The starting design is an 87-residue helical minibinder that lays its first helix across sulfiredoxin from Panarthropoda, with the following loop and second helix reaching the target's N-terminal segment. Every structure and binding effect here is computed; none of these binders has been made or assayed.

Target: MLKTSRLIYLSRRMTSIHAGNITEVHEMPFSEIIRPFKPELDEKKVKSLMKTLSDPETADQVPPIDVLWITGREGGNYYYSFGGCHRYTAHQRLKSEFVKVKLVKSTVQDLRCYLGSSTPDLK

Starting binder: QSEALLEEIAEDIVERLLVFAQIDLGKAKKEFPDLSKEEKKEIEEELLKMAIEDLIKDAREHGISEKQIKEMVKKLVKRFKKYLKKQ

In silico complex, binder last:
């Protein structure tokens, strides 16, 4: 199918939108992360990740957890996690105070992809 | 274990890039509310292409085998197309 000038513009715009979702690795308080869904866990994976995280020689090999950073309509900050349930659970059991995250600047509309009609009014 | 870590990294990459593609599609629909059916299909195809390219790059940076990368791409494509049918 031939691309029109409008589709070429849209394609370039999509590249810009996609790049804007990628952000730097940060450390944040574990307690600030909201996980609305019940995890499905493989206990062997959780225990293996706990060992990796506990050893300073290997801890950096565990990738940061993806966190949607959402600014509410009155400027509040909210941090939602949907992926990485084994890493999240490993940190939870280790009682980590801070965790490595990759913050993805997002909106309440983006959050609706996960929560649908259950999306709360984030202030 | 090394195997458990690589499996977690692989799933993380697929899940993350699926999320990004879904969010980007939502943003595109909001920014361009008057898209034709053909334009919507072209955007969906472009977003999937971008996600696959990023998946391959990220997976290679983590040392994931080419065999496993092919399986990751299949999962990403299948899951994104399932999401599109629900739209």
């Amino acid at each position: 199918m031939l691309k029109t000038s409008r589709l070429i513009y849209l394609s370039r715009r999509m590249t810009s939108i996609h790049a804007g979702n990628i952000t730097e690795v940060h450390e944040m308080p574990f307690s600030e992360i909201i996980r609305p869904f019940k995890p499905e866990l493989d206990e062997k994976k959780v225990k293996s990740l706990m060992k990796t995280l506990s050893d300073p020689e290997t801890a950096d090999q565990v990738p940061p957890i993806d966190v949607l950073w959402i600014t509410g309509r009155e400027g509040g900050n909210y941090y939602y996690s949907f992926g990485g349930c084994h890493r999240y659970t490993a940190h939870q059991r280790l009682k980590s105070e801070f965790v490595k995250v990759k913050l993805v600047k997002s909106t309440v509309q983006d959050l609706r992809c996960y929560l649908g009609s259950s999306t709360p009014d984030l202030k | 274990q090394s195997e458990a870590l690589l499996e977690e990294i692989a799933e993380d990459i697929v899940e993350r890039l699926l999320v990004f593609a879904q969010i980007d599609l939502g943003k595109a629909k909001k920014e361009f509310p008057d898209l034709s059916k053909e334009e919507k299909k072209e955007i969906e195809e472009e977003l999937l292409k971008m996600a696959i390219e990023d998946l391959i790059k990220d997976a290679r940076e983590h040392g994931i085998s080419e065999k496993q990368i092919k399986e990751m791409v299949k999962k990403l494509v299948k899951r994104f197309k399932k999401y599109l049918k629900k739209q």

Early in the binder's first helix, E7 and E8 form salt bridges with target K45 and R87, while L5 rests on target Q61 and V62. Farther along, binder V19, F20 and I23 meet target Y114, V104 and D110. Each candidate is compared with the parent, the best design so far.

## Candidate 1

What does E38R do in the binder's second helix?

Prediction: It scores level with the parent and is dropped. The glutamate only grazes target M1 and the arginine finds no lasting partner, so charge seems to matter little here.

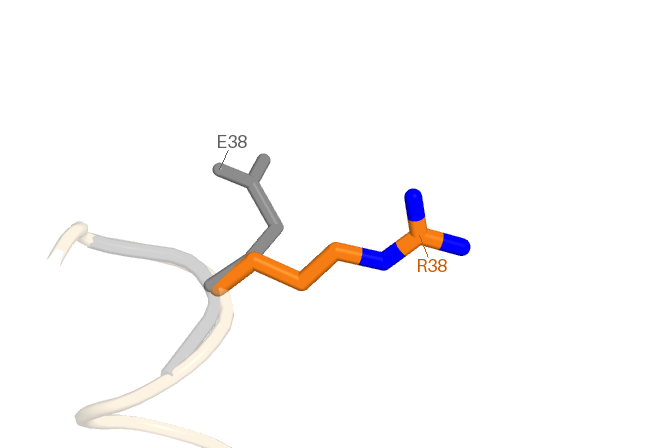
E38R, with the old binder overlaid on the new pose and no target residue near enough to draw; close-ups show old side chains gray, new ones orange and target residues blue. Each close-up shows one of several predicted models, with close polar atoms joined by dashes; the discussion ignores those that don't recur across predictions.

## Candidate 2

How do E7Q, D24R and E42D fare together?

Prediction: They are computed to be unfavorable and are discarded. In the parent, E7 pairs with target K45, D24 hydrogen-bonds to target H18, and E42 touches target M1. Losing the polar links could hurt, but the new pose is too uncertain to tell.

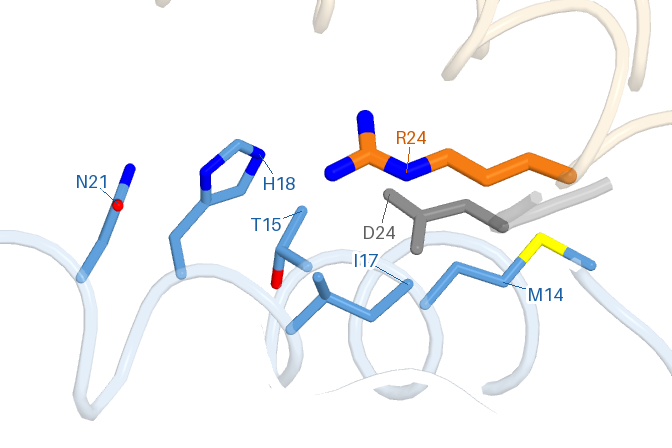
D24R with target M14, T15, I17, H18 and N21.

## Candidate 3

What follows from L35E, in the loop after the first helix?

Prediction: The score is essentially unchanged, and the parent stays. The leucine only brushes target R6, and the glutamate cannot be placed reliably enough to infer a salt bridge.

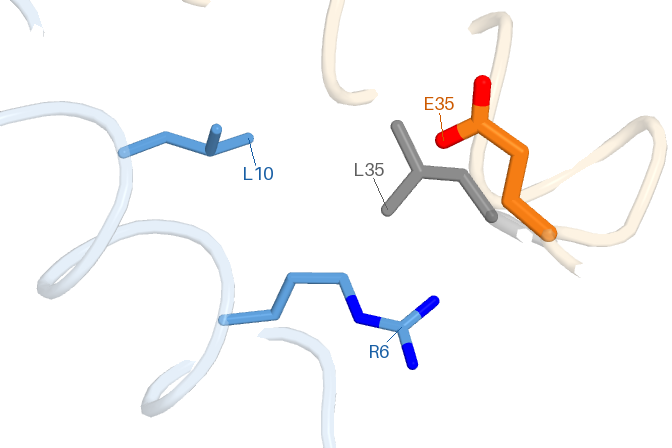
L35E with target R6 and L10.

## Candidate 4

How does Q22M in the first helix compare?

Prediction: It is predicted to boost binding and becomes the parent. Methionine settles against target C113, which glutamine scarcely reaches; a nonpolar side chain plausibly suits the cysteine. Binder E15 also gains a hydrogen bond to target Y114, although some contacts elsewhere lapse.

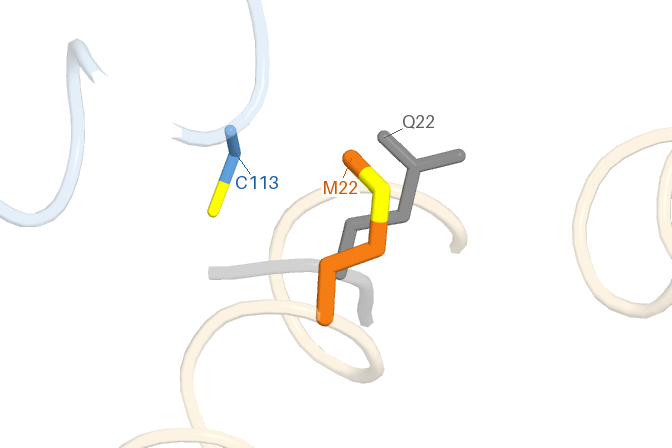
Q22M with target C113.

## Candidate 5

What happens with E31Q, D34N and I43V, in and around the loop?

Prediction: They score about the same and are not kept. Q31 gives up a salt bridge with target R13, and position 34 has no steady contact either way. As the pose shifts, position 43 trades target L7 and L10 for T4 and I8, perhaps an even exchange.

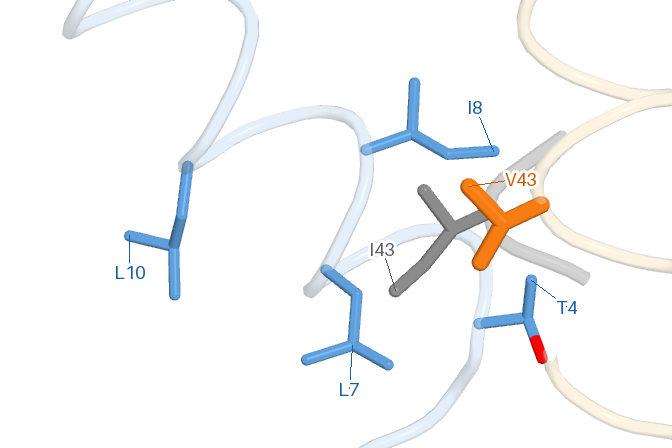
I43V with target T4, L7, I8 and L10.

## Candidate 6

What is the effect of E8Q, E11R and I43M?

Prediction: This is a far poorer predicted binder, so the parent stays. Parent E8 and E11 pair with target R87 and K45, while I43 lies against target L7 and L10. Removing acids from this basic patch is a likely cause, though no reliable pose emerges and no mutation is isolated.

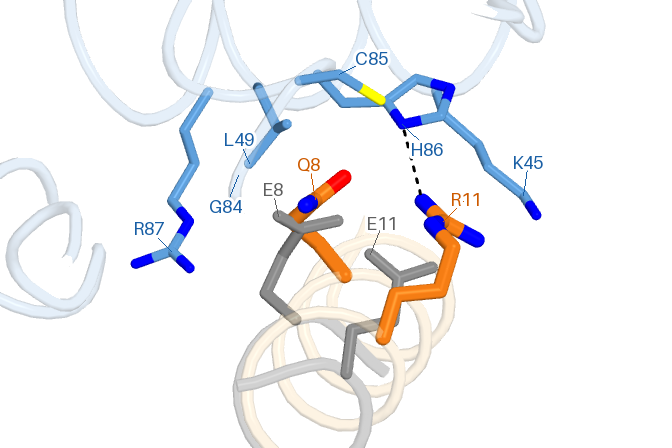
E8Q and E11R with target K45, L49, G84, C85, H86 and R87.

## Candidate 7

Where does E46D, in the second helix, leave the design?

Prediction: It scores on a par with the parent and is set aside. A glancing contact with target S11 gives way to a salt bridge with target R6, which apparently adds little.

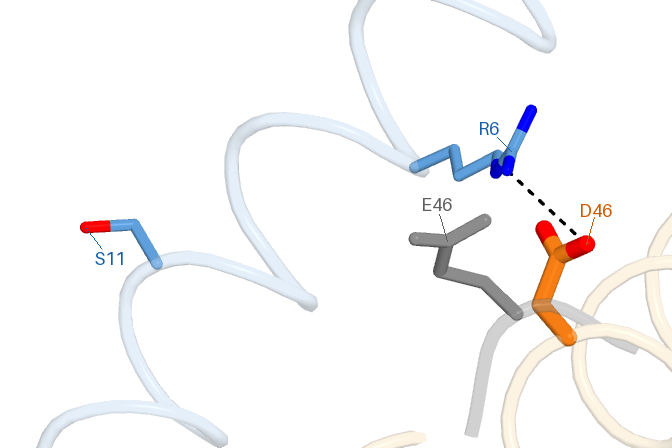
E46D with target R6 and S11.

## Candidate 8

What does E15M do midway along the first helix?

Prediction: It is predicted to strengthen binding greatly and is carried forward. Glutamate's hydrogen bond to target Y114 gives way to light contact with target F82, G83 and Y114. The binder shifts, pairing E8 with target K45 and bringing I23 onto target C113. Removing a charge beside aromatic rings may help, but methionine's faint contacts hardly explain the gain.

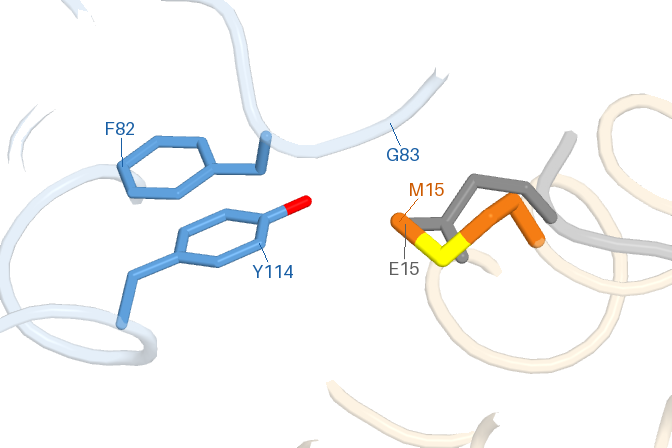
E15M with target F82, G83 and Y114.

## Candidate 9

How does Q87W at the binder's C-terminus fare?

Prediction: It scores far below the parent and is dropped. Glutamine skims target S117, whereas tryptophan holds no steady contact. The pose moves, undoing those new contacts with target K45 and C113, for reasons the local change does not explain.

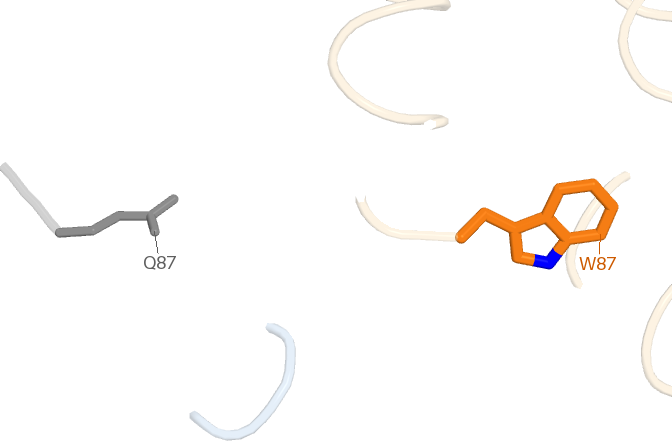
Q87W, with the old binder overlaid on the new pose and no target residue near enough to draw.

## Candidate 10

What comes of Q1H, I9V and R79Q?

Prediction: They are predicted to diminish binding and are discarded. Binder positions 1 and 79, at the N-terminus and in the third helix, lose marginal contacts, while position 9 still grazes target P63. The cost may lie elsewhere: binder I23 leaves target C113, and binder K27 loses its salt bridge with target D110.

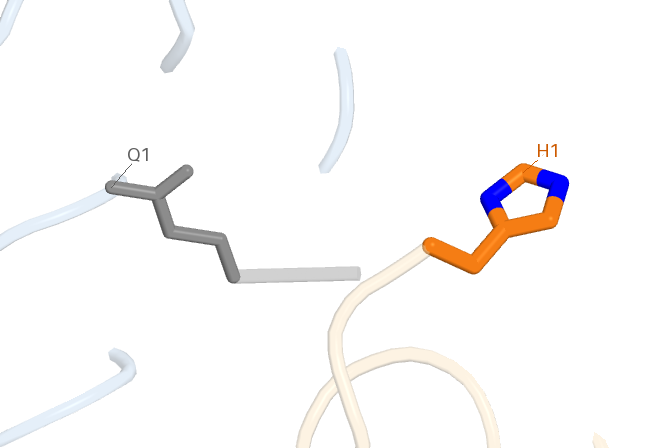
Q1H, with the old binder overlaid on the new pose and no target residue close enough to show.

## Candidate 11

How do D12G, K27R and K30R, all in the first helix, compare?

Prediction: This is a much better predicted binder and becomes the parent. G12 sacrifices a salt bridge with target R87 but removes an acid beside target D66. R27 retains the pairing with target D110, lies against target I17 and hydrogen-bonds to the backbone of target T15 and S16. Unlike K30, R30 engages the target, at Q109 and D110.

In the shifted pose, binder E8 hydrogen-bonds to the target R87 backbone. Reduced repulsion and arginine's ability to bridge several partners may both contribute, but credit cannot be divided.

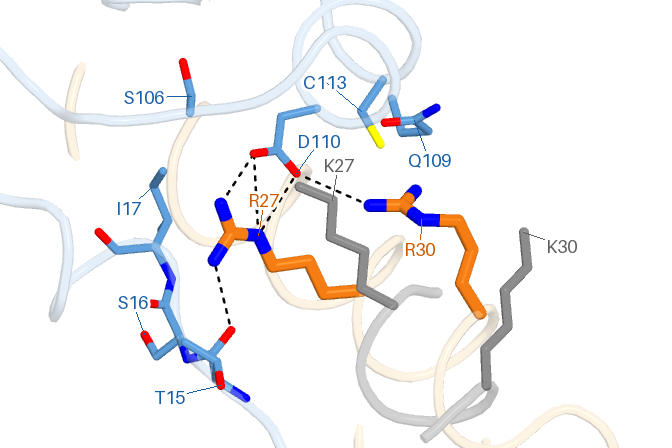
K27R and K30R with target T15, S16, I17, S106, Q109, D110 and C113.

## Candidate 12

What is the effect of M15L?

Prediction: It is computed to be highly unfavorable, and M15 stays. Both side chains rest on target G83, but with leucine, binder R16, V19 and F20 all leave target F82. Hydrophobicity alone seems insufficient; methionine's flexible, unbranched shape may let its neighbors reach the ring.

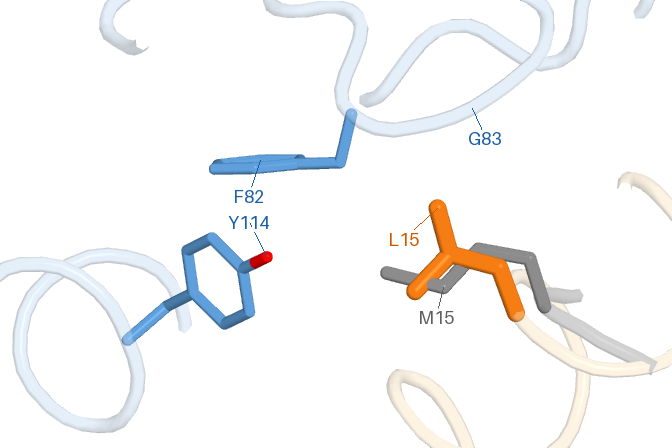
M15L with target F82, G83 and Y114.

## Candidate 13

What does F32M do in the loop?

Prediction: It is predicted to weaken binding sharply and is not kept. Phenylalanine spans target L10 and R13, while methionine reaches only L10. The pose shifts, and binder R16 and V19 lose target F82, suggesting that this ring helps seat the whole helix.

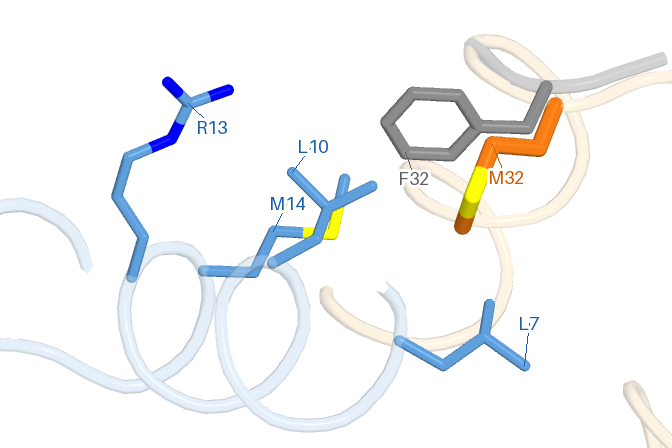
F32M with target L7, L10, R13 and M14.

## Candidate 14

How do V19Y, F32Y and I43K fare?

Prediction: They score far below the parent and are dropped. Y19 keeps target Y114 but loses F82, Y32 leaves target L10 and R13, and K43 leaves target L7. Added bulk or polarity may disrupt these largely nonpolar contacts, though the effects cannot be separated.

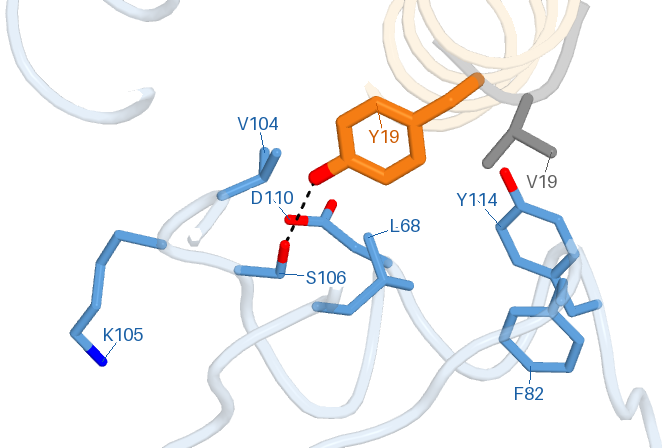
V19Y with target L68, F82, V104, K105, S106, D110 and Y114.

## Candidate 15

What follows from A4H, R30H and F32W?

Prediction: Together they are predicted to diminish binding greatly, so the parent stays. H4 adds target S48 to its K45 contact, but H30, probably mostly uncharged, loses the salt bridge with target D110. W32 moves from target L10 and R13 to I8. Any of these could drive the accompanying shift in pose.

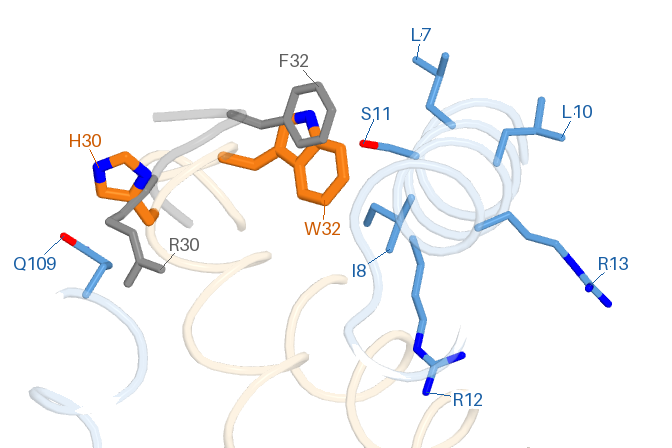
F32W and R30H with target L7, I8, L10, S11, R12, R13 and Q109.

## Candidate 16

How does L5V, early in the first helix, compare?

Prediction: It is a far poorer predicted binder and is discarded. Leucine reaches target Q61 and V62, the shorter valine only Q61. The binder shifts and loses contacts with target F82 and the R87 backbone, so leucine's reach probably helps position the helix.

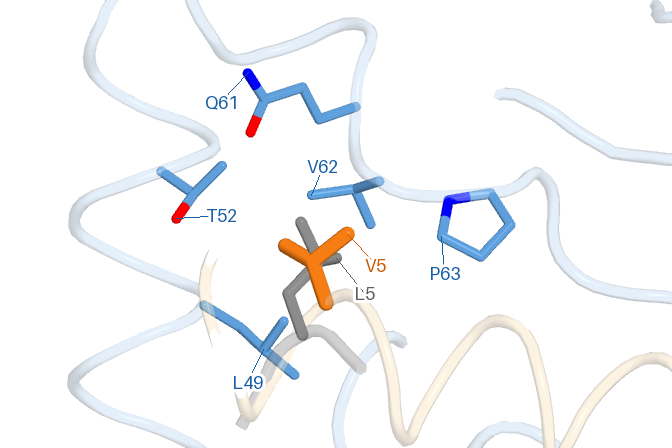
L5V with target L49, T52, Q61, V62 and P63.

## Candidate 17

What does D24S do late in the first helix?

Prediction: It is computed to be strongly unfavorable and is dropped. Aspartate lies against target M14, S16 and I17, hydrogen-bonding to S16 and the I17 backbone. Serine retains only the M14 contact, and the pose shifts. The carboxylate seems well suited to accepting this loop's hydrogen bonds.

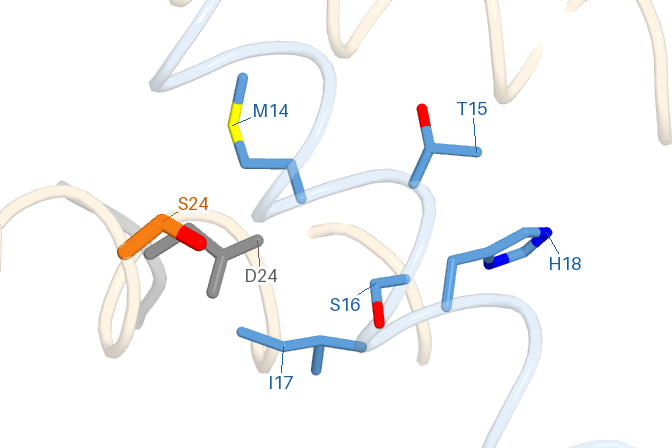
D24S with target M14, T15, S16, I17 and H18.

## What the target wants

The best design is candidate 11, carrying Q22M, E15M, D12G, K27R and K30R. It scores far above the start, with a confidently modelled interface.

Final binder: QSEALLEEIAEGIVMRLLVFAMIDLGRAKREFPDLSKEEKKEIEEELLKMAIEDLIKDAREHGISEKQIKEMVKKLVKRFKKYLKKQ

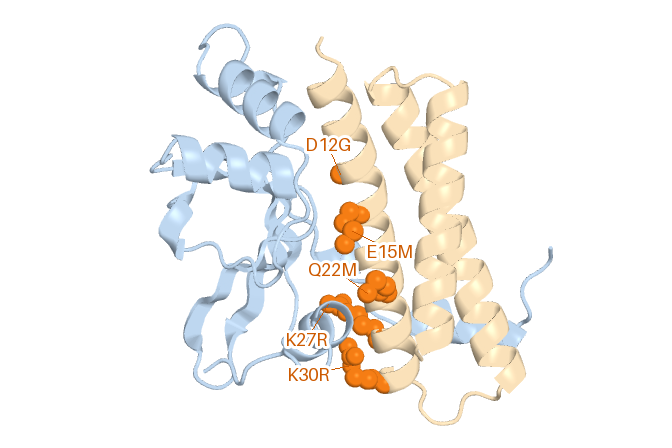
The final complex, with the target pale blue, the binder pale orange and side chains differing from the start as orange spheres.

The predictions favor a first helix held at both ends. At one end, binder L5 reaches target Q61 and V62, and acidic E7 and E8 meet target K45 and R87. At the other, binder D24 hydrogen-bonds to target S16 and I17, while arginines at 27 and 30 flank target D110. The arginines are supported only as a group with G12.

In between, the models favor flexible M15 against target G83, with binder R16, V19 and F20 gathered on target F82; every variant that loses this cluster scores far lower. M22 helps when introduced, though its contact does not persist. In the loop, phenylalanine at 32 is preferred against target L10 and R13.

The predictions argue against shortening L5 or D24, replacing M15 with leucine or glutamate, substituting F32, or adding tryptophan at 87 and, less certainly, against removing the acids facing target K45 and R87. The mutations tried at binder positions 35, 38 and 46 offer no computed gain.